The binder covered a helical, highly charged surface of ribosome recycling factor from Candidatus Kaiserbacteria. Arginines clustered at one end of this surface and acidic residues at the other, with a small hydrophobic patch between them.

Target sequence: MSDYDFKQFDGRLTAAREWLSREYSGIRTGRAATAVLDSVSVSAYGSVMSLKQVANIGVEDARTLRVQPFDSSLLKDVERGVSASNLGLGISSDGVVVRVTFPELTSERRAEFIKIAKGKLEEARATMRVARDEARKDIQEKERASELTEDDKFQLLEEVQKKADAMNEECGKMFEKKEKEMSA

Starting sequence of the 67-residue minibinder: SDEAIEKLQERIQELKDAVQDAARKIREAKKSGDDSRSDLKSFRTDLFLAKVDLKDAIEDLAVALAQ

A model of the two together, with the target as the first chain:
């Protein structure tokens, strides 16, 4: 096998997958996720602190986060901090913990988000196809210039397609996972 | 659009023709009895790429028709 350098091609495939991952993290699923509260600030001990610095945040059920202050005297401060963040979430307290409730996605909203997620998958696949086509061109040019044999060219073109197919499958699984999260 | 679907259908036909042509050339080259020929290797590469591109185009058409 030739010493062809796949670094640039591999990097472009990885960049497309990473872009898709970032885009999917921005699509709300209607399920409880502790990361949603990462931006919440609480006025505690005379200063502004992040919620996770002053409370244990856990998933209580599919639509509910349980926020347990480390210091029970901070309960109202925690509640005010979550409320002030304007995240569109339900907030209640039982005197011991604050519960944050995620509203259920309507079927219309869910269909809209699935369509958006599918469009982003197609964008990632288009980017990967461009990268594949440029790698093909480079390999074919090198063979024409006698830097690669015809056997090298065929093996490398097969490898380029194998890498593209694997990343395409990985991105498809990311979409399926996101779609399931929005449908449950 | 209708124009995009028509272009995809034309591309698919071109790729089907390319697959058939490459397959024919491989069969003809094998009749000569020299499987190490450089033109046979080139035809094999052509067949591989045409088949991959045909699959892509068929998938693109399916996506376009679903919209």
């Amino acid at each position: 096998m030739s010493d062809y350098d796949f670094k640039q091609f591999d990097g472009r495939l990885t960049a497309a997958r990473e872009w898709l991952s970032r885009e999917y993290s921005g699509i709300r699923t209607g399920r409880a996720a502790t990361a949603v509260l990462d931006s919440v600030s609480v006025s505690a001990y005379g200063s502004v602190m992040s919620l996770k610095q002053v409370a244990n945040i856990g998933v209580e059920d599919a639509r509910t986060l349980r926020v347990q202050p480390f210091d029970s005297s901070l309960l109202k401060d925690v509640e005010r901090g979550v409320s002030a963040s304007n995240l569109g979430l339900g907030i209640s307290s039982d005197g011991v913990v604050v519960r944050v409730t995620f509203p259920e996605l309507t079927s219309e909203r869910r269909a809209e988000f699935i369509k958006i997620a599918k469009g982003k998958l197609e964008e990632a696949r288009a980017t990967m196809r461009v990268a594949r086509d440029e790698a093909r061109k480079d390999i074919q040019e090198k063979e024409r210039a006698s830097e690669l044999t015809e056997d090298d060219k065929f093996q490398l073109l097969e490898e380029v397609q194998k890498k593209a197919d694997a990343m395409n499958e990985e991105c498809g699984k990311m979409f399926e996972k996101k779609e399931k999260e929005m449908s449950a | 659009s209708d124009e995009a679907i028509e272009k995809l259908q034309e591309r698919i036909q071109e790729l089907k023709d390319a697959v058939q042509d490459a397959a024919r050339k491989i069969r003809e080259a094998k009749k000569s009895g020299d499987d190490s020929r450089s033109d046979l290797k080139s035809f094999r590469t052509d067949l591989f790429l045409a088949k991959v591109d045909l699959k892509d185009a068929i998938e693109d058409l399916a996506v376009a028709l679903a919209q």

The binder lay against the target along its second helix. Binder Lys41 and Arg44 formed salt bridges with target Asp151, while binder Asp53, Asp56 and Asp60 paired with the cluster of target Arg129, Arg132 and Arg136. In the middle, binder Phe48, Leu49 and Val52 covered the region around target Phe154, Leu157 and Gln161. All structures and effects reported here were predicted by a structural model and, although plausible, have not been verified by experiment.

Each trial was compared with the best design up to that point, called the parent sequence.

## Trial 1

Phe48→Tyr and Leu49→Asn together had a strongly negative predicted effect and were discarded. Binder Phe48 had lain against target Phe154, Leu157, Glu158 and Gln161, whereas tyrosine kept only Phe154 and Leu157. Asn49 hydrogen-bonded to target Arg136 but gave up the leucine's contact with Leu157. The salt bridges to target Asp151 also disappeared as other polar contacts formed. Making the hydrophobic centre more polar probably caused the loss, although neither substitution was isolated.

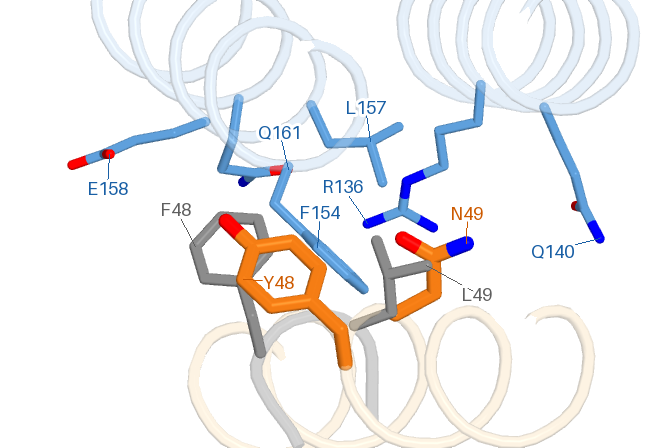
Phe48→Tyr and Leu49→Asn near target Arg136, Phe154 and Leu157, with old side chains in gray, new ones in orange and target residues in blue. Here and below, any dashes link polar atoms that lie close in one sampled model; the text follows the consensus of the predictions, so the two can differ.

## Trial 2

With Ser38→Ala and Val63→Asn, predicted affinity was essentially unchanged, so the starting design remained the parent sequence. Binder position 38 only grazed target Glu150 as either residue. Asn63 added a hydrogen bond to target Glu122, where valine had made no lasting contact, but binder Arg44 lost its hold on target Asp151 and Phe154. The gain and losses may have cancelled.

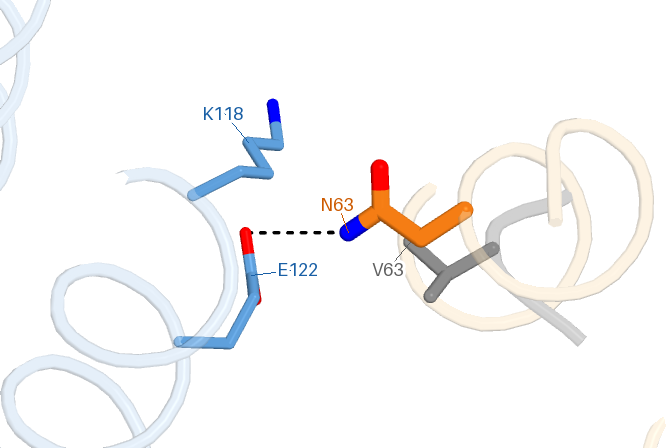
Val63→Asn beside target Lys118 and Glu122.

## Trial 3

Ser42→Arg and Glu59→His increased predicted affinity, and both entered the parent sequence. Binder Glu59 had lacked a stable partner, whereas histidine rested against target Glu122 and hydrogen-bonded to it. Arg42, like serine, only brushed target Glu150, and binder Arg44 again lost its contacts with Asp151 and Phe154. Replacing a negative charge near Glu122 with a hydrogen-bonding ring was a plausible source of the gain, but the substitutions were not tested separately.

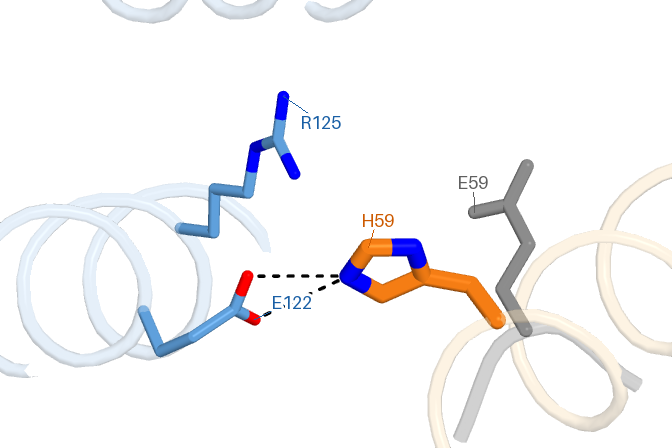
Glu59→His beside target Glu122 and Arg125.

## Trial 4

The pair Lys7→Gln and Lys41→Tyr had a neutral predicted effect and was not kept. Position 7, on the binder's first helix, engaged the target in neither form. Tyr41 exchanged the lysine's salt bridge with target Asp151 for a hydrogen bond and added packing against Glu150, while binder Arg44 regained target Phe154. These contacts appeared roughly to compensate for the lost charge pair.

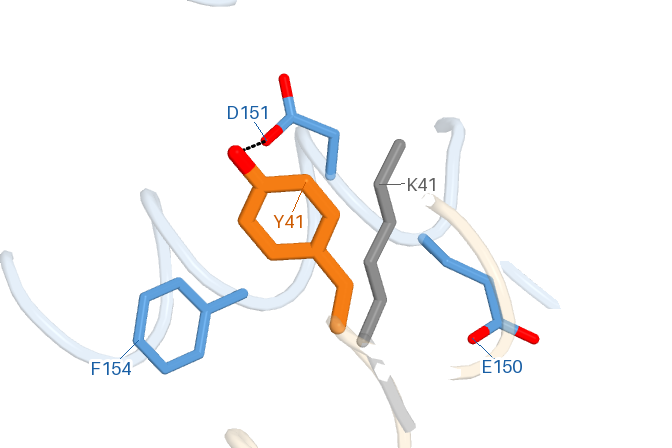
Lys41→Tyr with target Glu150, Asp151 and Phe154.

## Trial 5

When Lys41→Arg was combined with Leu49→Arg, predicted affinity decreased sharply, and the parent sequence stood. Binder Arg41 preserved the salt bridge to target Asp151. Arg49 hydrogen-bonded to target Gln140 but placed a positive charge next to target Arg136, against which leucine had packed. Repulsion at this position was the likelier cause, since the change at 41 conserved both charge and contacts.

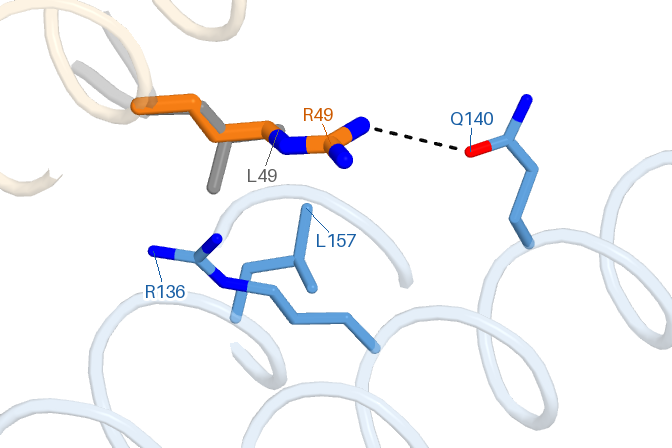
Leu49→Arg among target Arg136, Gln140 and Leu157.

## Trial 6

Lys41→Tyr with Thr45→Arg produced a large negative predicted effect and was rejected. In the parent sequence, Lys41 paired with target Asp151, and Thr45 lay just within reach of target Lys153, Phe154 and Leu157. The variant could not be placed reliably on the target, so its contacts were unknown. Because Tyr41 had been tolerated in trial 4, suspicion fell on Arg45, a long, positive side chain introduced near target Lys153.

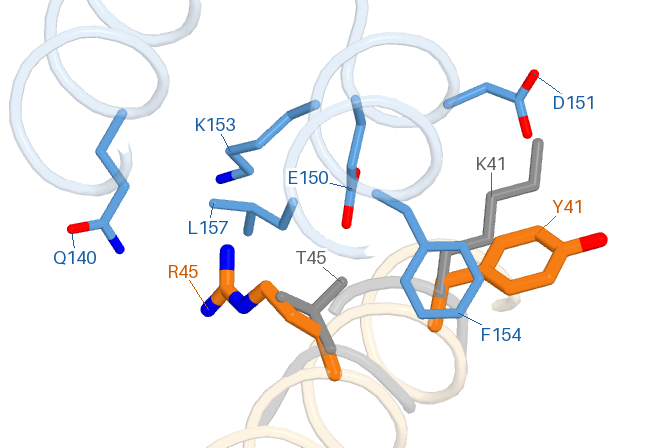
Thr45→Arg and Lys41→Tyr with target Asp151, Lys153, Phe154 and Leu157.

## Trial 7

Leu49→His and Asp56→Glu greatly decreased predicted affinity, and neither was carried forward. Binder Leu49 had rested on target Arg136, and Asp56 had bridged target Arg129 and Arg132. No dependable binding arrangement emerged for the variant. A polar ring at 49 may have fitted poorly, or the longer acid at 56 may have misaligned the salt bridges, but these possibilities could not be distinguished.

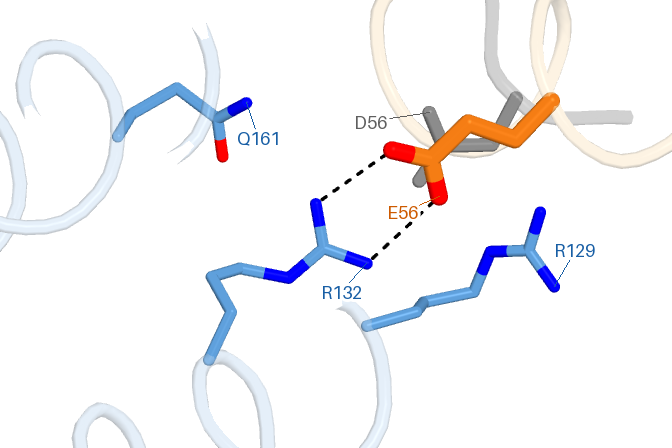
Asp56→Glu with target Arg129, Arg132 and Gln161.

## Trial 8

For Lys41→Tyr together with Arg44→Lys, the predicted effect was positive, and this variant became the parent sequence. Binder Tyr41 gave up the salt bridge but spread across target Glu150, Asp151 and Phe154. Lys44 settled against Phe154, which arginine had only skimmed. Binder Arg37 took over the pairing with Asp151, and Ser38 and Arg42 closed against Glu150, although Phe48 lost contact with Phe154. Comparison with trial 4 suggested that Lys44 contributed, perhaps by leaving room for the tyrosine, but it was never tested alone.

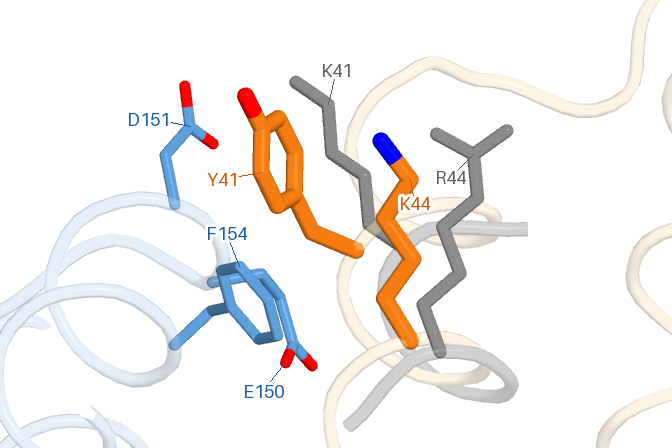
Lys41→Tyr and Arg44→Lys with target Glu150, Asp151 and Phe154.

## Trial 9

Val19→Ile and Phe48→Leu left predicted affinity about the same and were not adopted. Position 19, on the binder's first helix, had no persistent target contact before or after. Leu48 kept the phenylalanine's contact with target Glu158, lost Gln161, and gained Phe154 and Leu157. An aliphatic side chain thus seemed able to stand in for the aromatic ring.

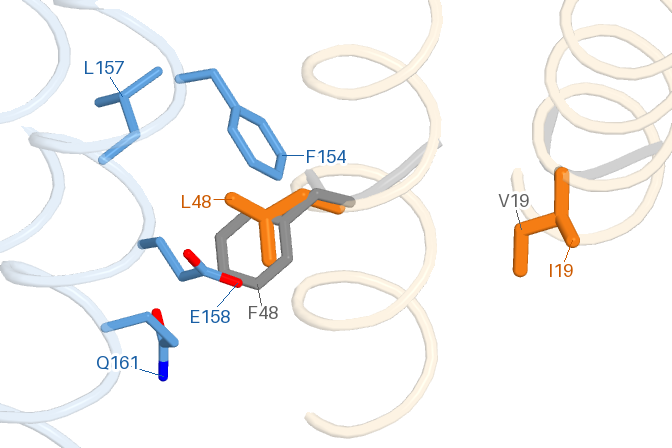
Phe48→Leu and Val19→Ile, shown with target Phe154, Leu157, Glu158 and Gln161.

## Trial 10

Combining Lys44→Glu with Phe48→Leu decreased predicted affinity, so the parent sequence was retained. Binder Leu48 made the same contacts as in trial 9, and Glu44 still lay against target Phe154, but the salt bridge between binder Arg37 and target Asp151 was lost. Since leucine had been tolerated, the charge reversal was probably responsible, bringing an acid toward an already acidic part of the target.

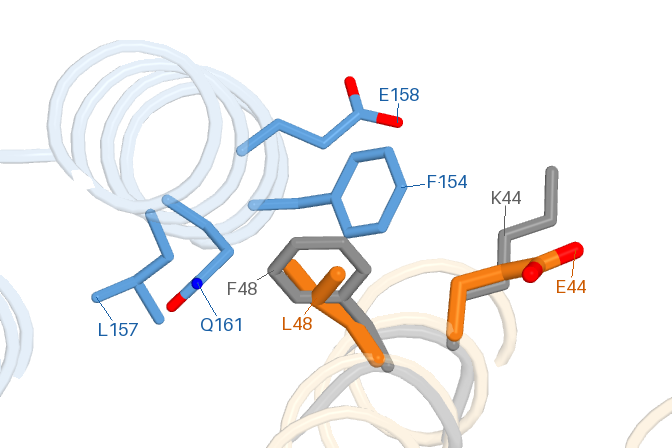
Phe48→Leu and Lys44→Glu with target Phe154, Leu157 and Glu158.

## Trial 11

After Thr45→Ser and Leu49→Phe, predicted affinity decreased steeply, and both were dropped. Binder Thr45 had contacted target Lys153, and Leu49 had fitted against target Arg136 and Leu157. The variant's position on the target was too uncertain to assign contacts. Phenylalanine may have been too bulky despite being hydrophobic, though losing the threonine's methyl group could also have mattered.

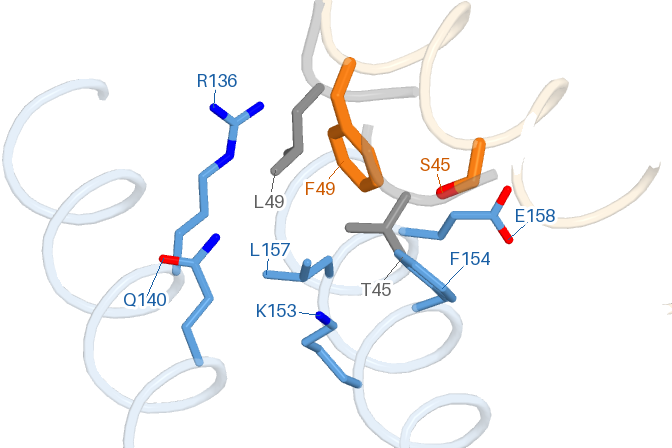
Leu49→Phe and Thr45→Ser with target Arg136, Lys153 and Leu157.

## Trial 12

Ser36→Asp and Phe48→Leu had no appreciable predicted effect, and the parent sequence stayed as it was. Position 36, in a binder loop, formed no stable target contact as either residue. Leu48 again lay against target Phe154, Leu157 and Glu158 and left Gln161, supporting the inference that leucine and phenylalanine were roughly interchangeable here.

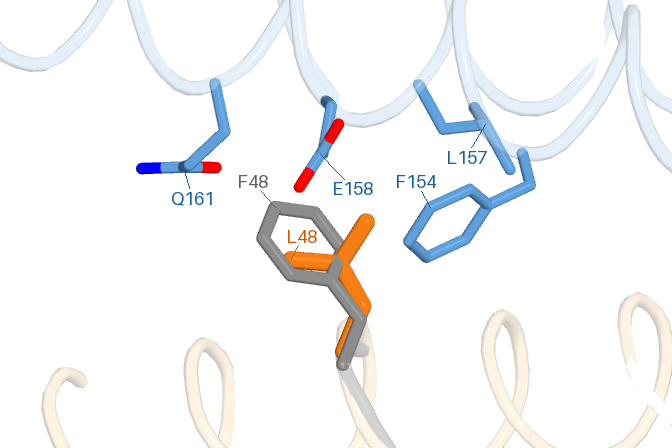
Phe48→Leu with target Phe154, Leu157, Glu158 and Gln161.

## Trial 13

With Val52→Leu and Asp56→Trp, the predicted effect was strongly negative, and the pair was set aside. Binder Val52 had touched target Gln161, and Asp56 had paired with target Arg129 and Arg132. The new complex could not be modelled with confidence. Tryptophan could not supply the charge for those salt bridges, and both substitutions added bulk, so lost attraction and crowding were both reasonable explanations.

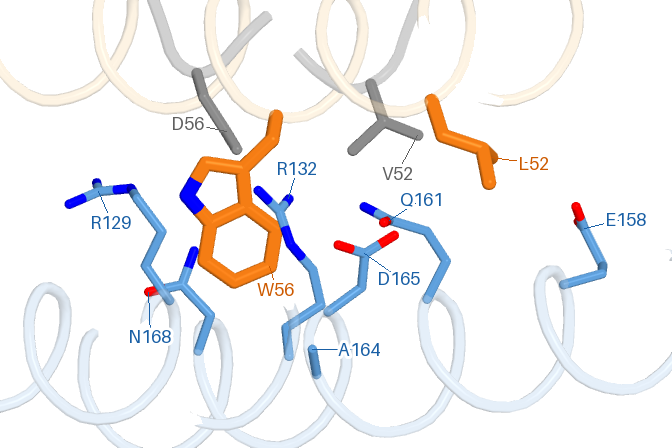
Asp56→Trp and Val52→Leu with target Arg129, Arg132, Gln161 and Asp165.

## Trial 14

Tyr41→Asn and Val63→Thr led to a decrease in predicted affinity and were not retained. Binder Asn41 hydrogen-bonded to target Asp151 but lacked the tyrosine's packing across Glu150, Asp151 and Phe154. Binder Arg42 and Lys44 also lost their packing, although Phe48 regained Phe154. Position 63 remained at the fringe of target Glu122, so removal of the broad ring at 41 was the more probable cause.

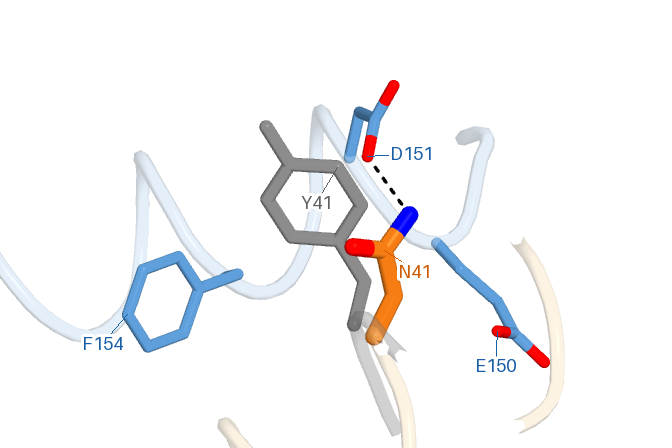
Tyr41→Asn with target Glu150, Asp151 and Phe154.

## Trial 15

The substitutions Ser38→Gly and Asp60→Glu had a negative predicted effect, leaving the parent sequence in place. Binder Gly38 lost most of the serine's contact with target Glu150. Glu60 kept the salt bridge to target Arg129, but binder Asp56 lost its own bridge to that residue. Binder Arg37 and Thr45 also disengaged from target Asp151 and Lys153, respectively. Glycine may have loosened the helix, or the longer acid may have drawn Arg129 away from Asp56.

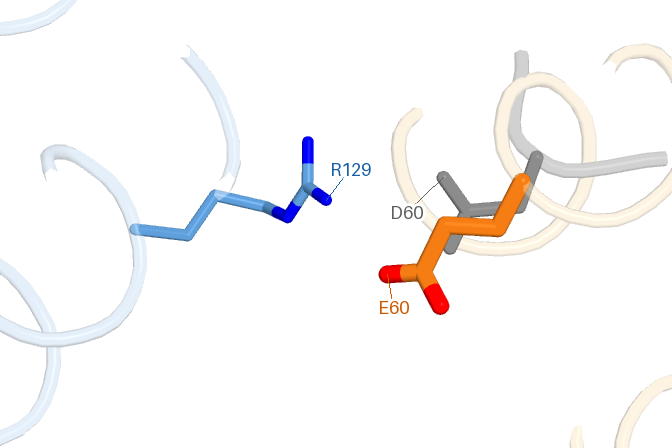
Asp60→Glu beside target Arg129.

## Final design and target preferences

The best design overall came from trial 8 and differed from the start by Lys41→Tyr, Ser42→Arg, Arg44→Lys and Glu59→His. Its interface was predicted with confidence.

Final sequence: SDEAIEKLQERIQELKDAVQDAARKIREAKKSGDDSRSDLYRFKTDLFLAKVDLKDAIHDLAVALAQ

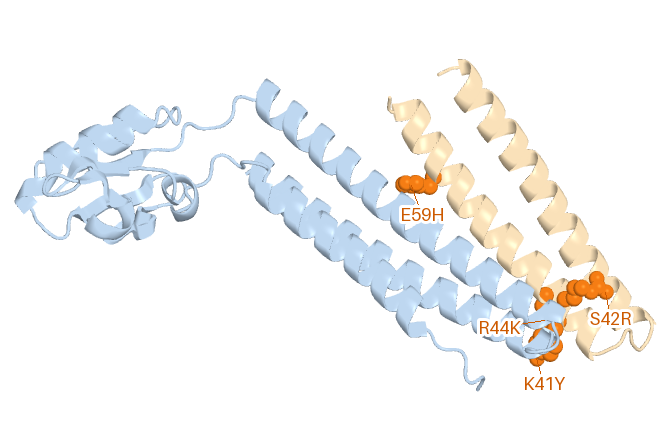
The final complex, with the target in pale blue, the binder in pale orange and the side chains that differ from the start as orange spheres.

The predictions favored a binder helix that matched each zone of the target surface. Near target Glu150, Asp151 and Phe154, they favored a broad tyrosine ring at 41 combined with Lys44, supported by Arg37, Ser38 and Arg42. In the centre, they favored Thr45 and hydrophobic side chains: phenylalanine or leucine at 48, leucine at 49 and valine at 52. Opposite the target's arginines, the best design kept the short acids Asp53, Asp56 and Asp60, with His59 extending the interface to target Glu122.

Every variant that replaced binder Leu49, Thr45 or Asp56 had much lower predicted affinity, although each carried a second substitution. With the same caveat, the predictions argued against positive charge beside target Arg136 or Lys153, an acid at binder position 44, a small polar residue at 41, and the combination of glycine at 38 with a longer acid at 60.